Mutating a nanobody against a GCN5-related N-acetyltransferase

The starting design was a 115-residue nanobody that lay against a GCN5-related N-acetyltransferase from Pseudomonadota, using its three binding loops (CDRs) and one face of its framework. All structures and binding effects here are computed predictions, and experiments might show something different.

Target sequence: MTGKLTARITHLEMSARQAVQVPVPSGIRLAMMRAGAMPVHYYRYLYEQIGRKHHWMMRRVQTDAEVAAVIHADTTEIHVLYAEGCPAGFVELDLTALPEAAEIVYFGLIDDFQGRGLGKFFLSEAISAAWAHGPEKVTIHTNTLDSPRALQLYQKMGFVPVGWSEEVIEPWE

Starting binder: QVQLVESGGGLVQAGGSLRLSCAASGFTFSRSSMAWYRQAPGKEREWVAAIAPEGGSTKYADSVKGRFTISRDNAKNTVYLQMNSLKPEDTAVYYCYVRRLGDYWGQGTQVTVSA

In silico complex, binder last:
């Protein structure tokens, strides 16, 4: 009874820090904080609130021990956006390929916080966090199951498509 | 379908060496960062080493730096972990790992280092 989905993955790169300025949204109290030793259940809350409708396969199918191993690795960096004191989104960086590259592997906002201009601002902050490591390039990927506006947003922020691949995934239902 | 199959584990005396292999299939190997993790009895699984795509930069946990070497052969879709100067505390199940749209793990290979 299990249907599988084929995701076409677009790989994008930013080879130099862009001079795109994104102002801090007004009228909302914001904080961005790097997470240290994030509890697995808090990570799963963020992951599920953002990734469920996009069928993220990521840590969904992994045990708590497997998730903890990856999110606590020296090569993983997580930032949480807080809006009005509530978690509103997260970004996860994979630093495995430093100094050649820093990769934004997961990025998104919880539905209740969309539509306020936070996405572009948060992505701008995530890109800055990646560049703070001094990589030769910053990379990101998106696929046909992600938000249909993600590819356009990444290109507006200075990412350039450099290739594609396919992967078969299991839907959330 | 992504598959990772580890081999090369075994029993070795302290001070000895082993070379682990991880055969990979079902994805574009040369474009993927690869890593080794390990899990000792009663402990959390921990990151050990990572290698960037196409044999780029390597990284190591402090506990293994200078003793372990990660490498890859893109023609064979294989990542290796050369483990030298082994200590009893290196005893663990060693797992190969790749990030794609999901996290993929091998089934693991046992390394046992006797005093």
């Amino acid at each position: 009874m299990t249907g599988k989905l084929t995701a076409r993955i677009t790989h994008l790169e930013m080879s130099a820090r862009q001079a795109v300025q994104v102002p801090v949204p007004s009228g909302i109290r914001l904080a961005m904080m790097r997470a240290g030793a994030m509890p697995v259940h808090y990570y799963r809350y963020l992951y599920e609130q953002i990734g469920r409708k996009h069928h993220w396969m990521m840590r969904r199918v992994q045990t708590d021990a497997e998730v903890a191993a990856v999110i606590h690795a020296d090569t993983t960096e997580i930032h949480v956006l807080y809006a009005e004191g509530c978690p509103a989104g997260f970004v996860e960086l994979d630093l495995t390929a430093l100094p050649e590259a820093a990769e934004i592997v997961y990025f998104g906002l919880i539905d209740d916080f969309q539509g306020r201009g936070l996405g572009k601002f948060f992505l701008s902050e995530a890109i800055s966090a990646a560049w703070a490591h001094g990589p030769e390039k910053v990379t990101i990927h998106t696929n046909t199951l992600d938000s249909p506006r993600a590819l356009q947003l990444y290109q507006k922020m200075g990412f350039v498509p450099v290739g594609w691949s396919e992967e078969v995934i299991e839907p959330w239902e | 379908q992504v598959q990772l199959v580890e081999s090369g584990g075994g029993l070795v005396q302290a001070g000895g060496s082993l070379r682990l292999s991880c055969a990979a299939s079902g994805f574009t190997f040369s474009r993927s960062s690869m890593a080794w993790y390990r899990q000792a009895p009663g402990k959390e699984r921990e990151w050990v080493a990572a290698i960037a795509p196409e044999g780029g930069s390597t990284k190591y946990a402090d506990s293994v730096k200078g003793r372990f070497t990660i490498s890859r052969d893109n023609a064979k879709n294989t990542v290796y972990l050369q483990m030298n100067s082994l200590k009893p505390e290196d005893t663990a199940v060693y797992y190969c790992y790749v990030r794609r749209l999901g996290d993929y793990w091998g089934q693991g290979t046992q390394v046992t280092v006797s005093a």

Residues are numbered sequentially along each chain, not by an antibody scheme. The binder's framework residues Y37, R45, W47 and W105 covered a helical stretch of the target from E66 to T75. CDR2 and S33 of CDR1 met the target loop from T96 to E100. In CDR3, R99 paired with target E92 and D94, R100 and L101 lay against target E167, and D103 formed a salt bridge with target R59. This design was the first reference, the best so far, on which a variant was built and against which it was judged.

It seemed that A52→H with G102→E left predicted affinity much lower. Binder A52 had rested on target A97, while G102 only grazed target M58 and E167. The variant could not be placed reliably on the target. Histidine may have crowded the target loop, or glutamate may have been repelled by target E167, but the two effects could not be separated.

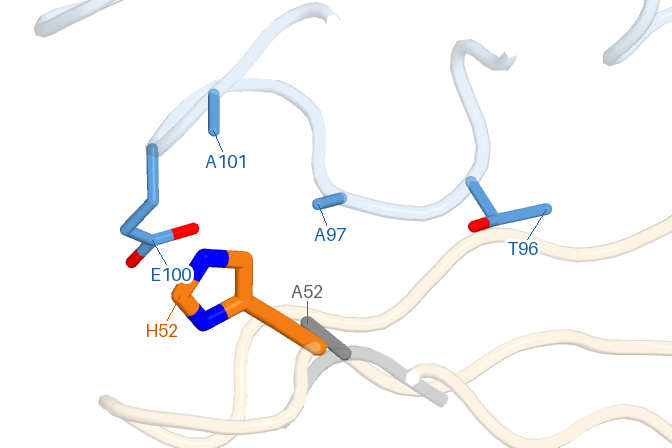
Binder A52→H near target T96, A97 and E100, with the old side chain gray, the new one orange and target residues blue. Each close-up shows one of several predicted models, with close polar atoms joined by dashes; the description keeps to bonds found in a majority of the models.

Variant R100→I showed a predicted gain in affinity. The arginine had both packed against target E167 and formed a salt bridge with it, and isoleucine kept only the packing. Binder K59 also lost a hydrogen bond to the backbone of target T96. Exposed salt bridges often contribute little because water competes for both charges, so a less flexible side chain may have supplied the useful contact at lower cost. This variant became the reference.

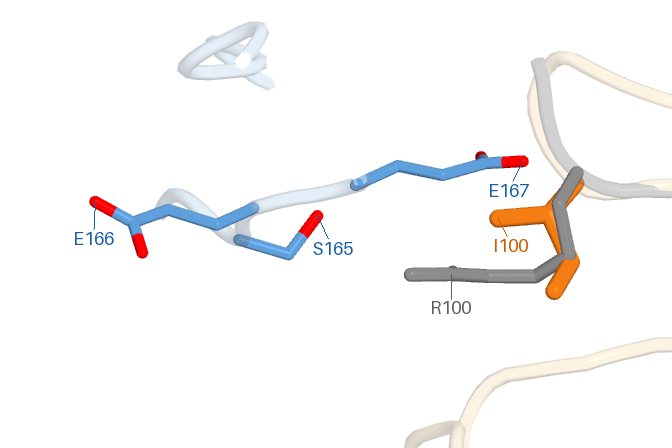
Binder R100→I beside target S165, E166 and E167.

With S33→W, the binder was predicted to hold the target far less firmly. The small CDR1 serine had sat against target T96, and with tryptophan no dependable binding arrangement emerged. There was probably too little room for its large ring system.

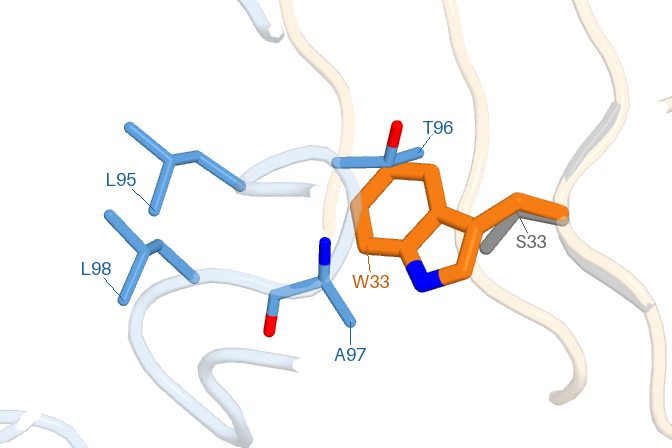
Binder S33→W, laid onto the earlier pose, near target L95, T96, A97 and L98.

D103→E appeared to leave modelled affinity much lower. Glutamate kept the packing on target M58 and the salt bridge with target R59, but the backbone hydrogen bond to target Q62 disappeared. Since the charge was unchanged, the extra methylene group may have disturbed how this part of CDR3 was seated.

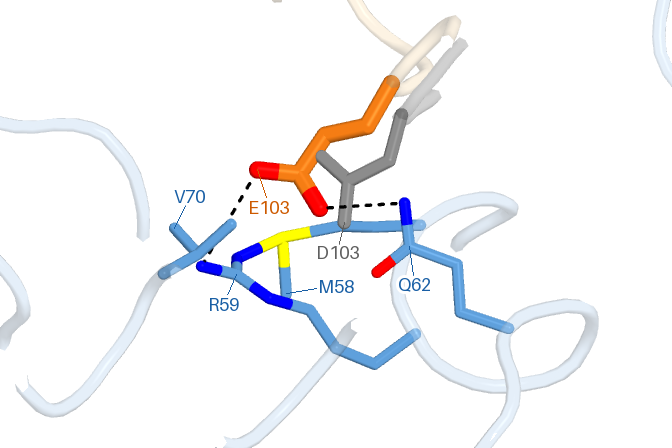
Binder D103→E among target M58, R59, Q62 and V70.

Variant A52→V gave a large loss in computed affinity. Valine still touched target A97, as alanine had, but binder S33 lost its contact with target T96. The branched side chain may have held the neighboring binder surface away from the target loop.

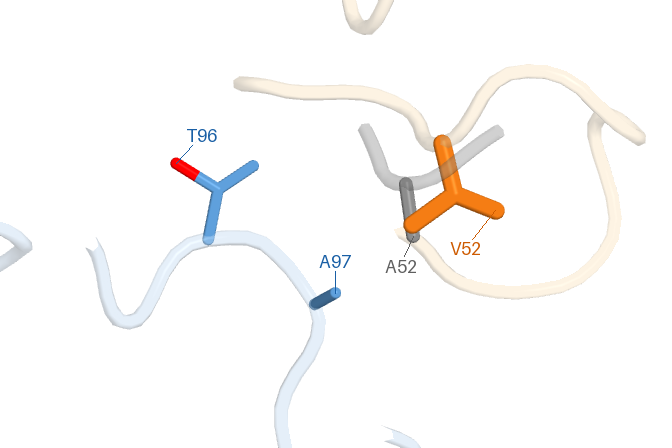
Binder A52→V next to target T96 and A97.

With S57→H, the binder's predicted hold on the target was far weaker. This CDR2 serine had formed a hydrogen bond with target E100, whereas the histidine variant had no trustworthy pose. Histidine can also form hydrogen bonds, so its size or geometry was a likelier obstacle than its polarity.

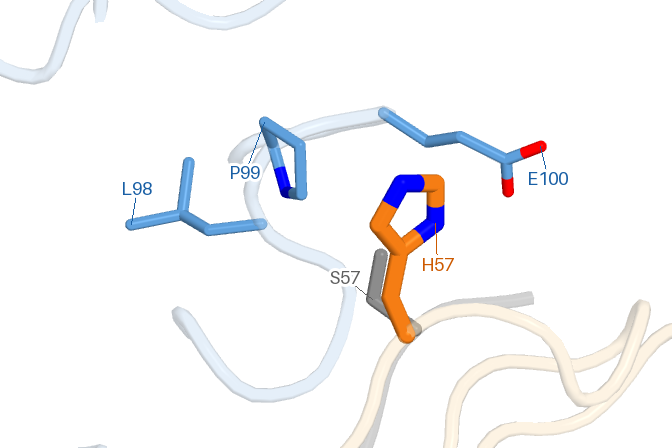
Binder S57→H beside target L98, P99 and E100.

Together, R31→Q and R99→Q seemed to leave predicted affinity much lower. Binder R31 had only brushed the target, while R99 had lain against target M58 and V105 and formed a salt bridge with target D94. The variant found no convincing placement. Loss of that charge pair was a plausible cause, although neither mutation was tested alone.

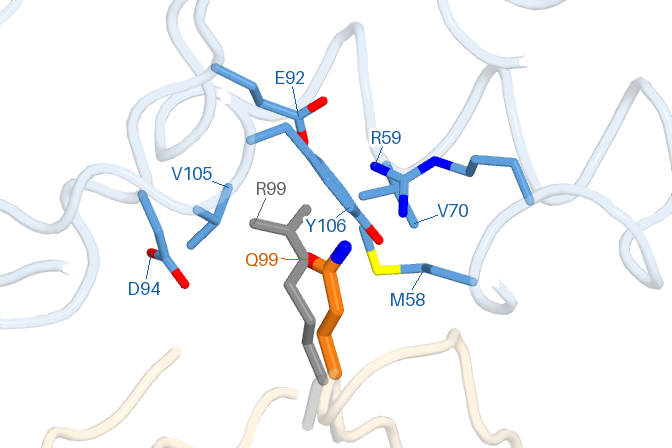
Binder R99→Q, laid onto the earlier pose, with target residues including M58, E92, D94 and V105.

Variant I100→H brought a large predicted loss in affinity. Isoleucine had leaned on target E167, but histidine made no lasting contact. Binder L101 also lost its backbone hydrogen bond to target E167, and binder W105 its hydrogen bond to target Q62. Arginine and isoleucine had both packed here, which suggested that this contact helped hold CDR3 against the target strand.

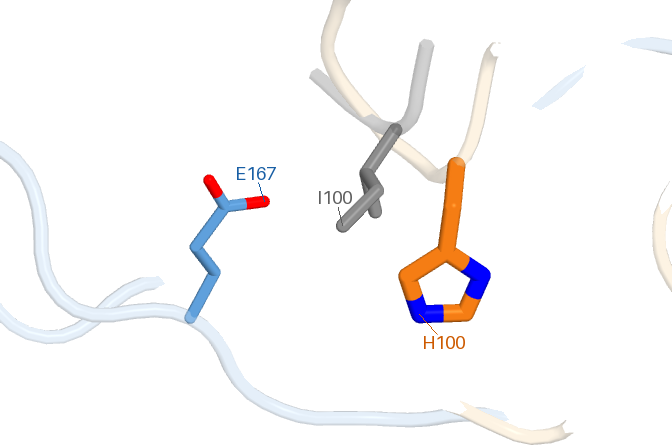
Binder I100→H near target E167.

With I51→T and S57→L, the binder was expected to hold the target far less firmly. Binder I51 had scarcely reached target T96, and S57 had offered target E100 a hydroxyl group that leucine lacks. No reliable complex was obtained. Added bulk at position 57 could have been responsible, as could altered support for CDR2 at position 51.

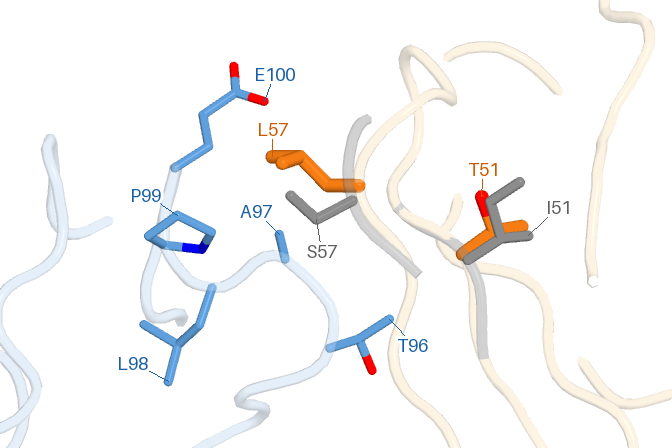
Binder S57→L and I51→T along target residues T96 to E100.

It seemed that G55→R left predicted affinity higher. Glycine had made no stable contact, whereas arginine packed against target E100, made a backbone hydrogen bond to it and reached target E136 with a salt bridge. Binder E54 now paired with target K137, though it also approached the like charge of target E100, and binder S33 and K59 lost some packing. A long, positive side chain appeared to suit this acidic patch, and the mutation joined R100→I in the reference.

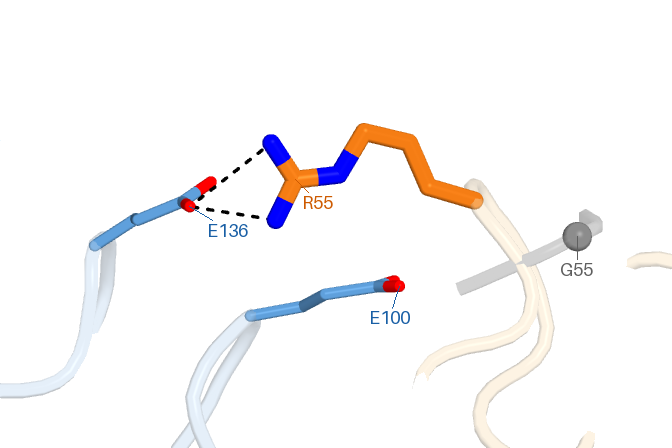
Binder G55→R with target E100 and E136, the old binder laid onto the new pose.

Variant D103→Q showed a large loss in modelled affinity. Aspartate had packed against target R59 and Q62 and paired with the charge of R59, while neutral glutamine touched only target M58. The binder shifted, gaining CDR1 contacts with target W164 and E13 but losing framework contacts with target A69 and H72. The short acidic side chain seemed to help fix the orientation of the whole nanobody.

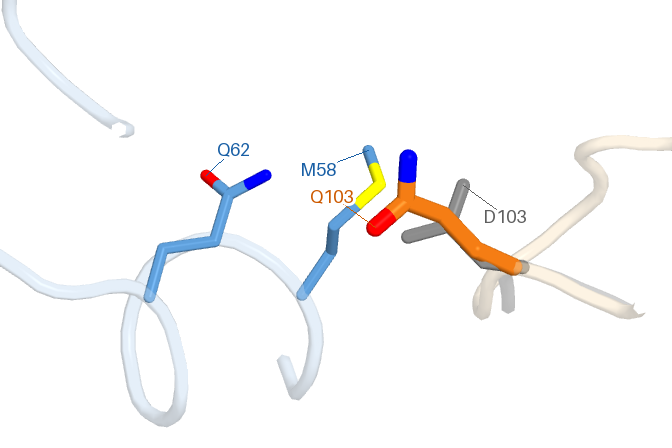
Binder D103→Q with target M58 and Q62, the old binder laid onto the new pose.

With L101→I, the binder held the target far less firmly in the prediction. Both isomers packed against target I9 and E167, but the backbone hydrogen bonds from binder positions 101 and 102 to target E167 were lost, as was the packing of binder I100. Isoleucine branches closer to the backbone than leucine does, which may have kept the loop from lying close to the strand.

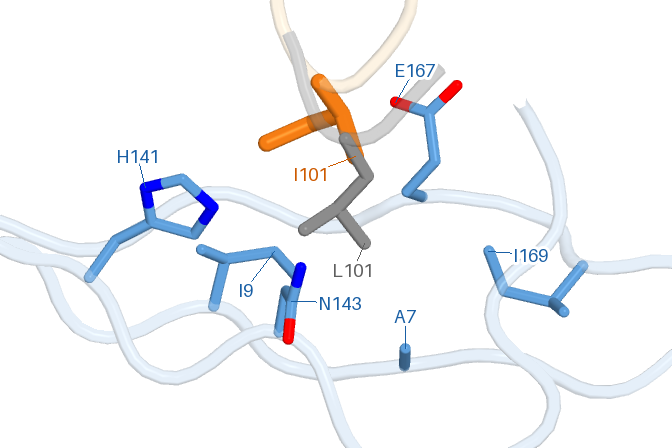
Binder L101→I among target residues including I9, H141 and E167.

S57→I appeared to leave computed affinity lower. Isoleucine rested against target P99 and E100, but the serine's side-chain and backbone hydrogen bonds to target E100 were gone, along with a backbone bond from binder G56. The nonpolar contact apparently did not compensate for what a bulkier residue disturbed in CDR2.

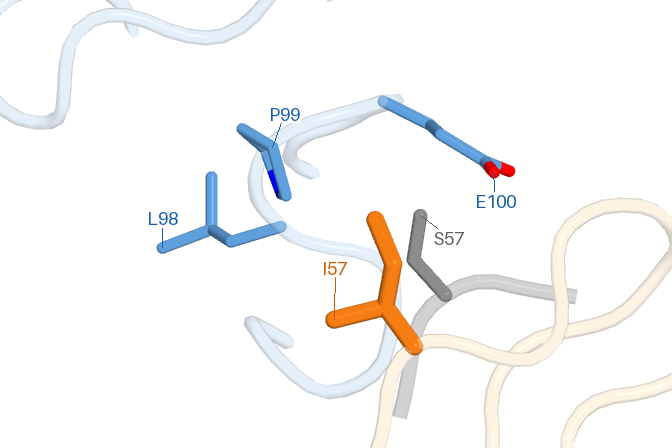
Binder S57→I beside target L98, P99 and E100.

The variant combining S32→K and S33→A gave a predicted gain in affinity. Binder position 32 made no persistent contact before or after. At position 33, a hydrogen bond to target T96 gave way to packing against target T96 and A97, suggesting a good fit for a methyl group, though the gain could not be assigned to either mutation alone. Binder S57 lost its hydrogen bonds to target E100 and now touched target P99, so its small size may have mattered more than those bonds. Both mutations were carried into the reference.

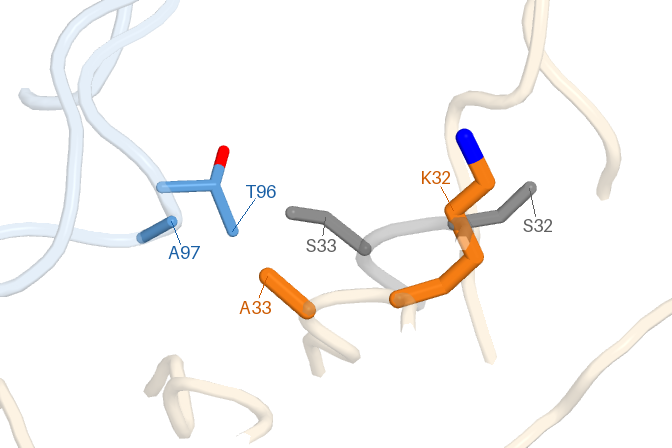
Binder S33→A and S32→K with target T96 and A97.

With P53→N and Y97→D, the binder's predicted grip was much weaker. Binder P53 had lightly touched target A97 and E100, and Y97 had covered target V70. The variant could not be positioned with confidence. Putting a charge against valine could have been costly, and removing proline could have loosened CDR2, but their shares remained unknown.

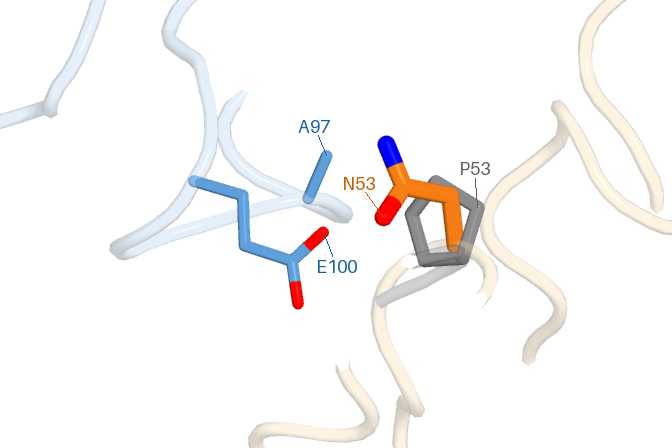
Binder P53→N, laid onto the earlier pose, near target A97 and E100.

It seemed that E54→V with G102→Q left predicted affinity higher. Valine kept the backbone hydrogen bond to target E100 and replaced a close approach of two negative charges with packing. In CDR3, glutamine formed a hydrogen bond with target E167, where glycine had only skimmed target M58. Relief of repulsion, the added bond or both could have helped, and the pair entered the reference.

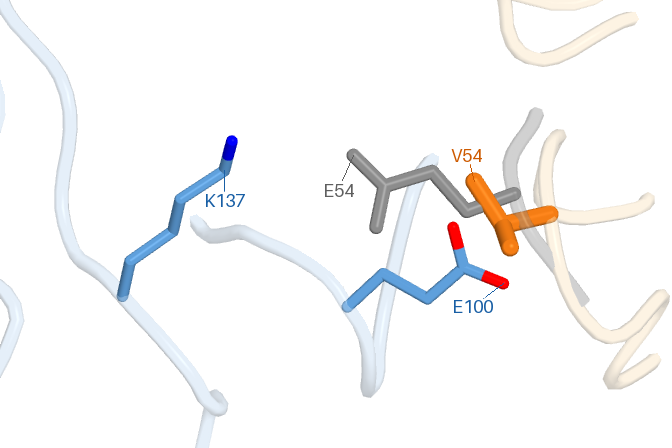
Binder E54→V near target E100 and K137.

Variant D103→E, now made on this reference, showed a large predicted loss in affinity. Glutamate retained the packing on target M58 and a hydrogen bond to target Q62, but lost the salt bridge with target R59. The binder moved, taking its A33 away from target T96 and A97 and its Y37 away from target A69. Glutamate had now fared poorly both with and without the salt bridge, which, together with the glutamine result, pointed to side-chain length as a constraint.

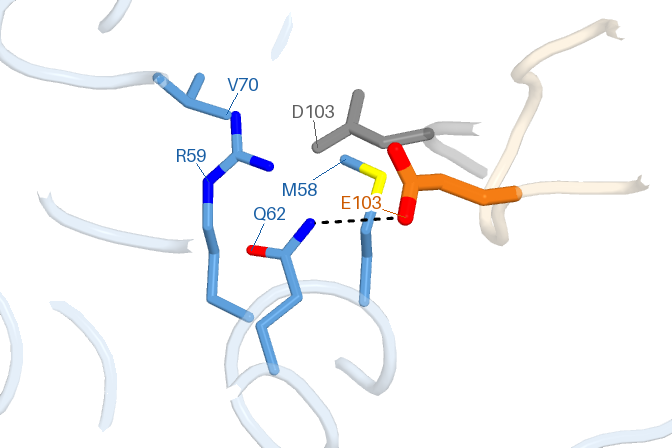
Binder D103→E with target M58, R59, Q62 and V70.

The best design carried S32→K, S33→A, E54→V, G55→R, R100→I and G102→Q. It was predicted to bind far better than the starting design, and its interface was modelled with confidence.

Final binder: QVQLVESGGGLVQAGGSLRLSCAASGFTFSRKAMAWYRQAPGKEREWVAAIAPVRGSTKYADSVKGRFTISRDNAKNTVYLQMNSLKPEDTAVYYCYVRILQDYWGQGTQVTVSA

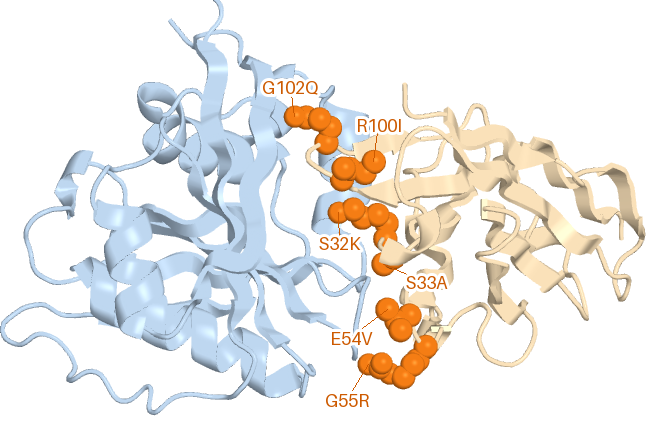
The whole final complex, with the target pale blue, the binder pale orange and side chains that differ from the start shown as orange spheres.

Along the target's T96 to E100 loop, the predictions favored small binder residues: alanine at 33 and 52, and serine at 57. Every variant with a larger side chain at one of these positions fared worse. Near the target's acidic E100 and E136, they favored arginine at binder position 55 and, as part of a paired change, uncharged valine at 54. The framework's Y37, R45, W47 and W105 still covered the helical patch in the final design, though alternatives there were never tested.

In CDR3, the predictions favored isoleucine at 100, leucine at 101 and, again within a pair, glutamine at 102, all against target E167. They favored a short aspartate at binder position 103 facing target R59 and Q62. On weaker evidence from double mutations, they also supported keeping binder Y97 on target V70 and binder R99 paired with target D94. The changes to avoid were added bulk against the target loop, histidine at binder position 100, branching next to the backbone at 101 and a longer side chain at 103, even one with the same charge.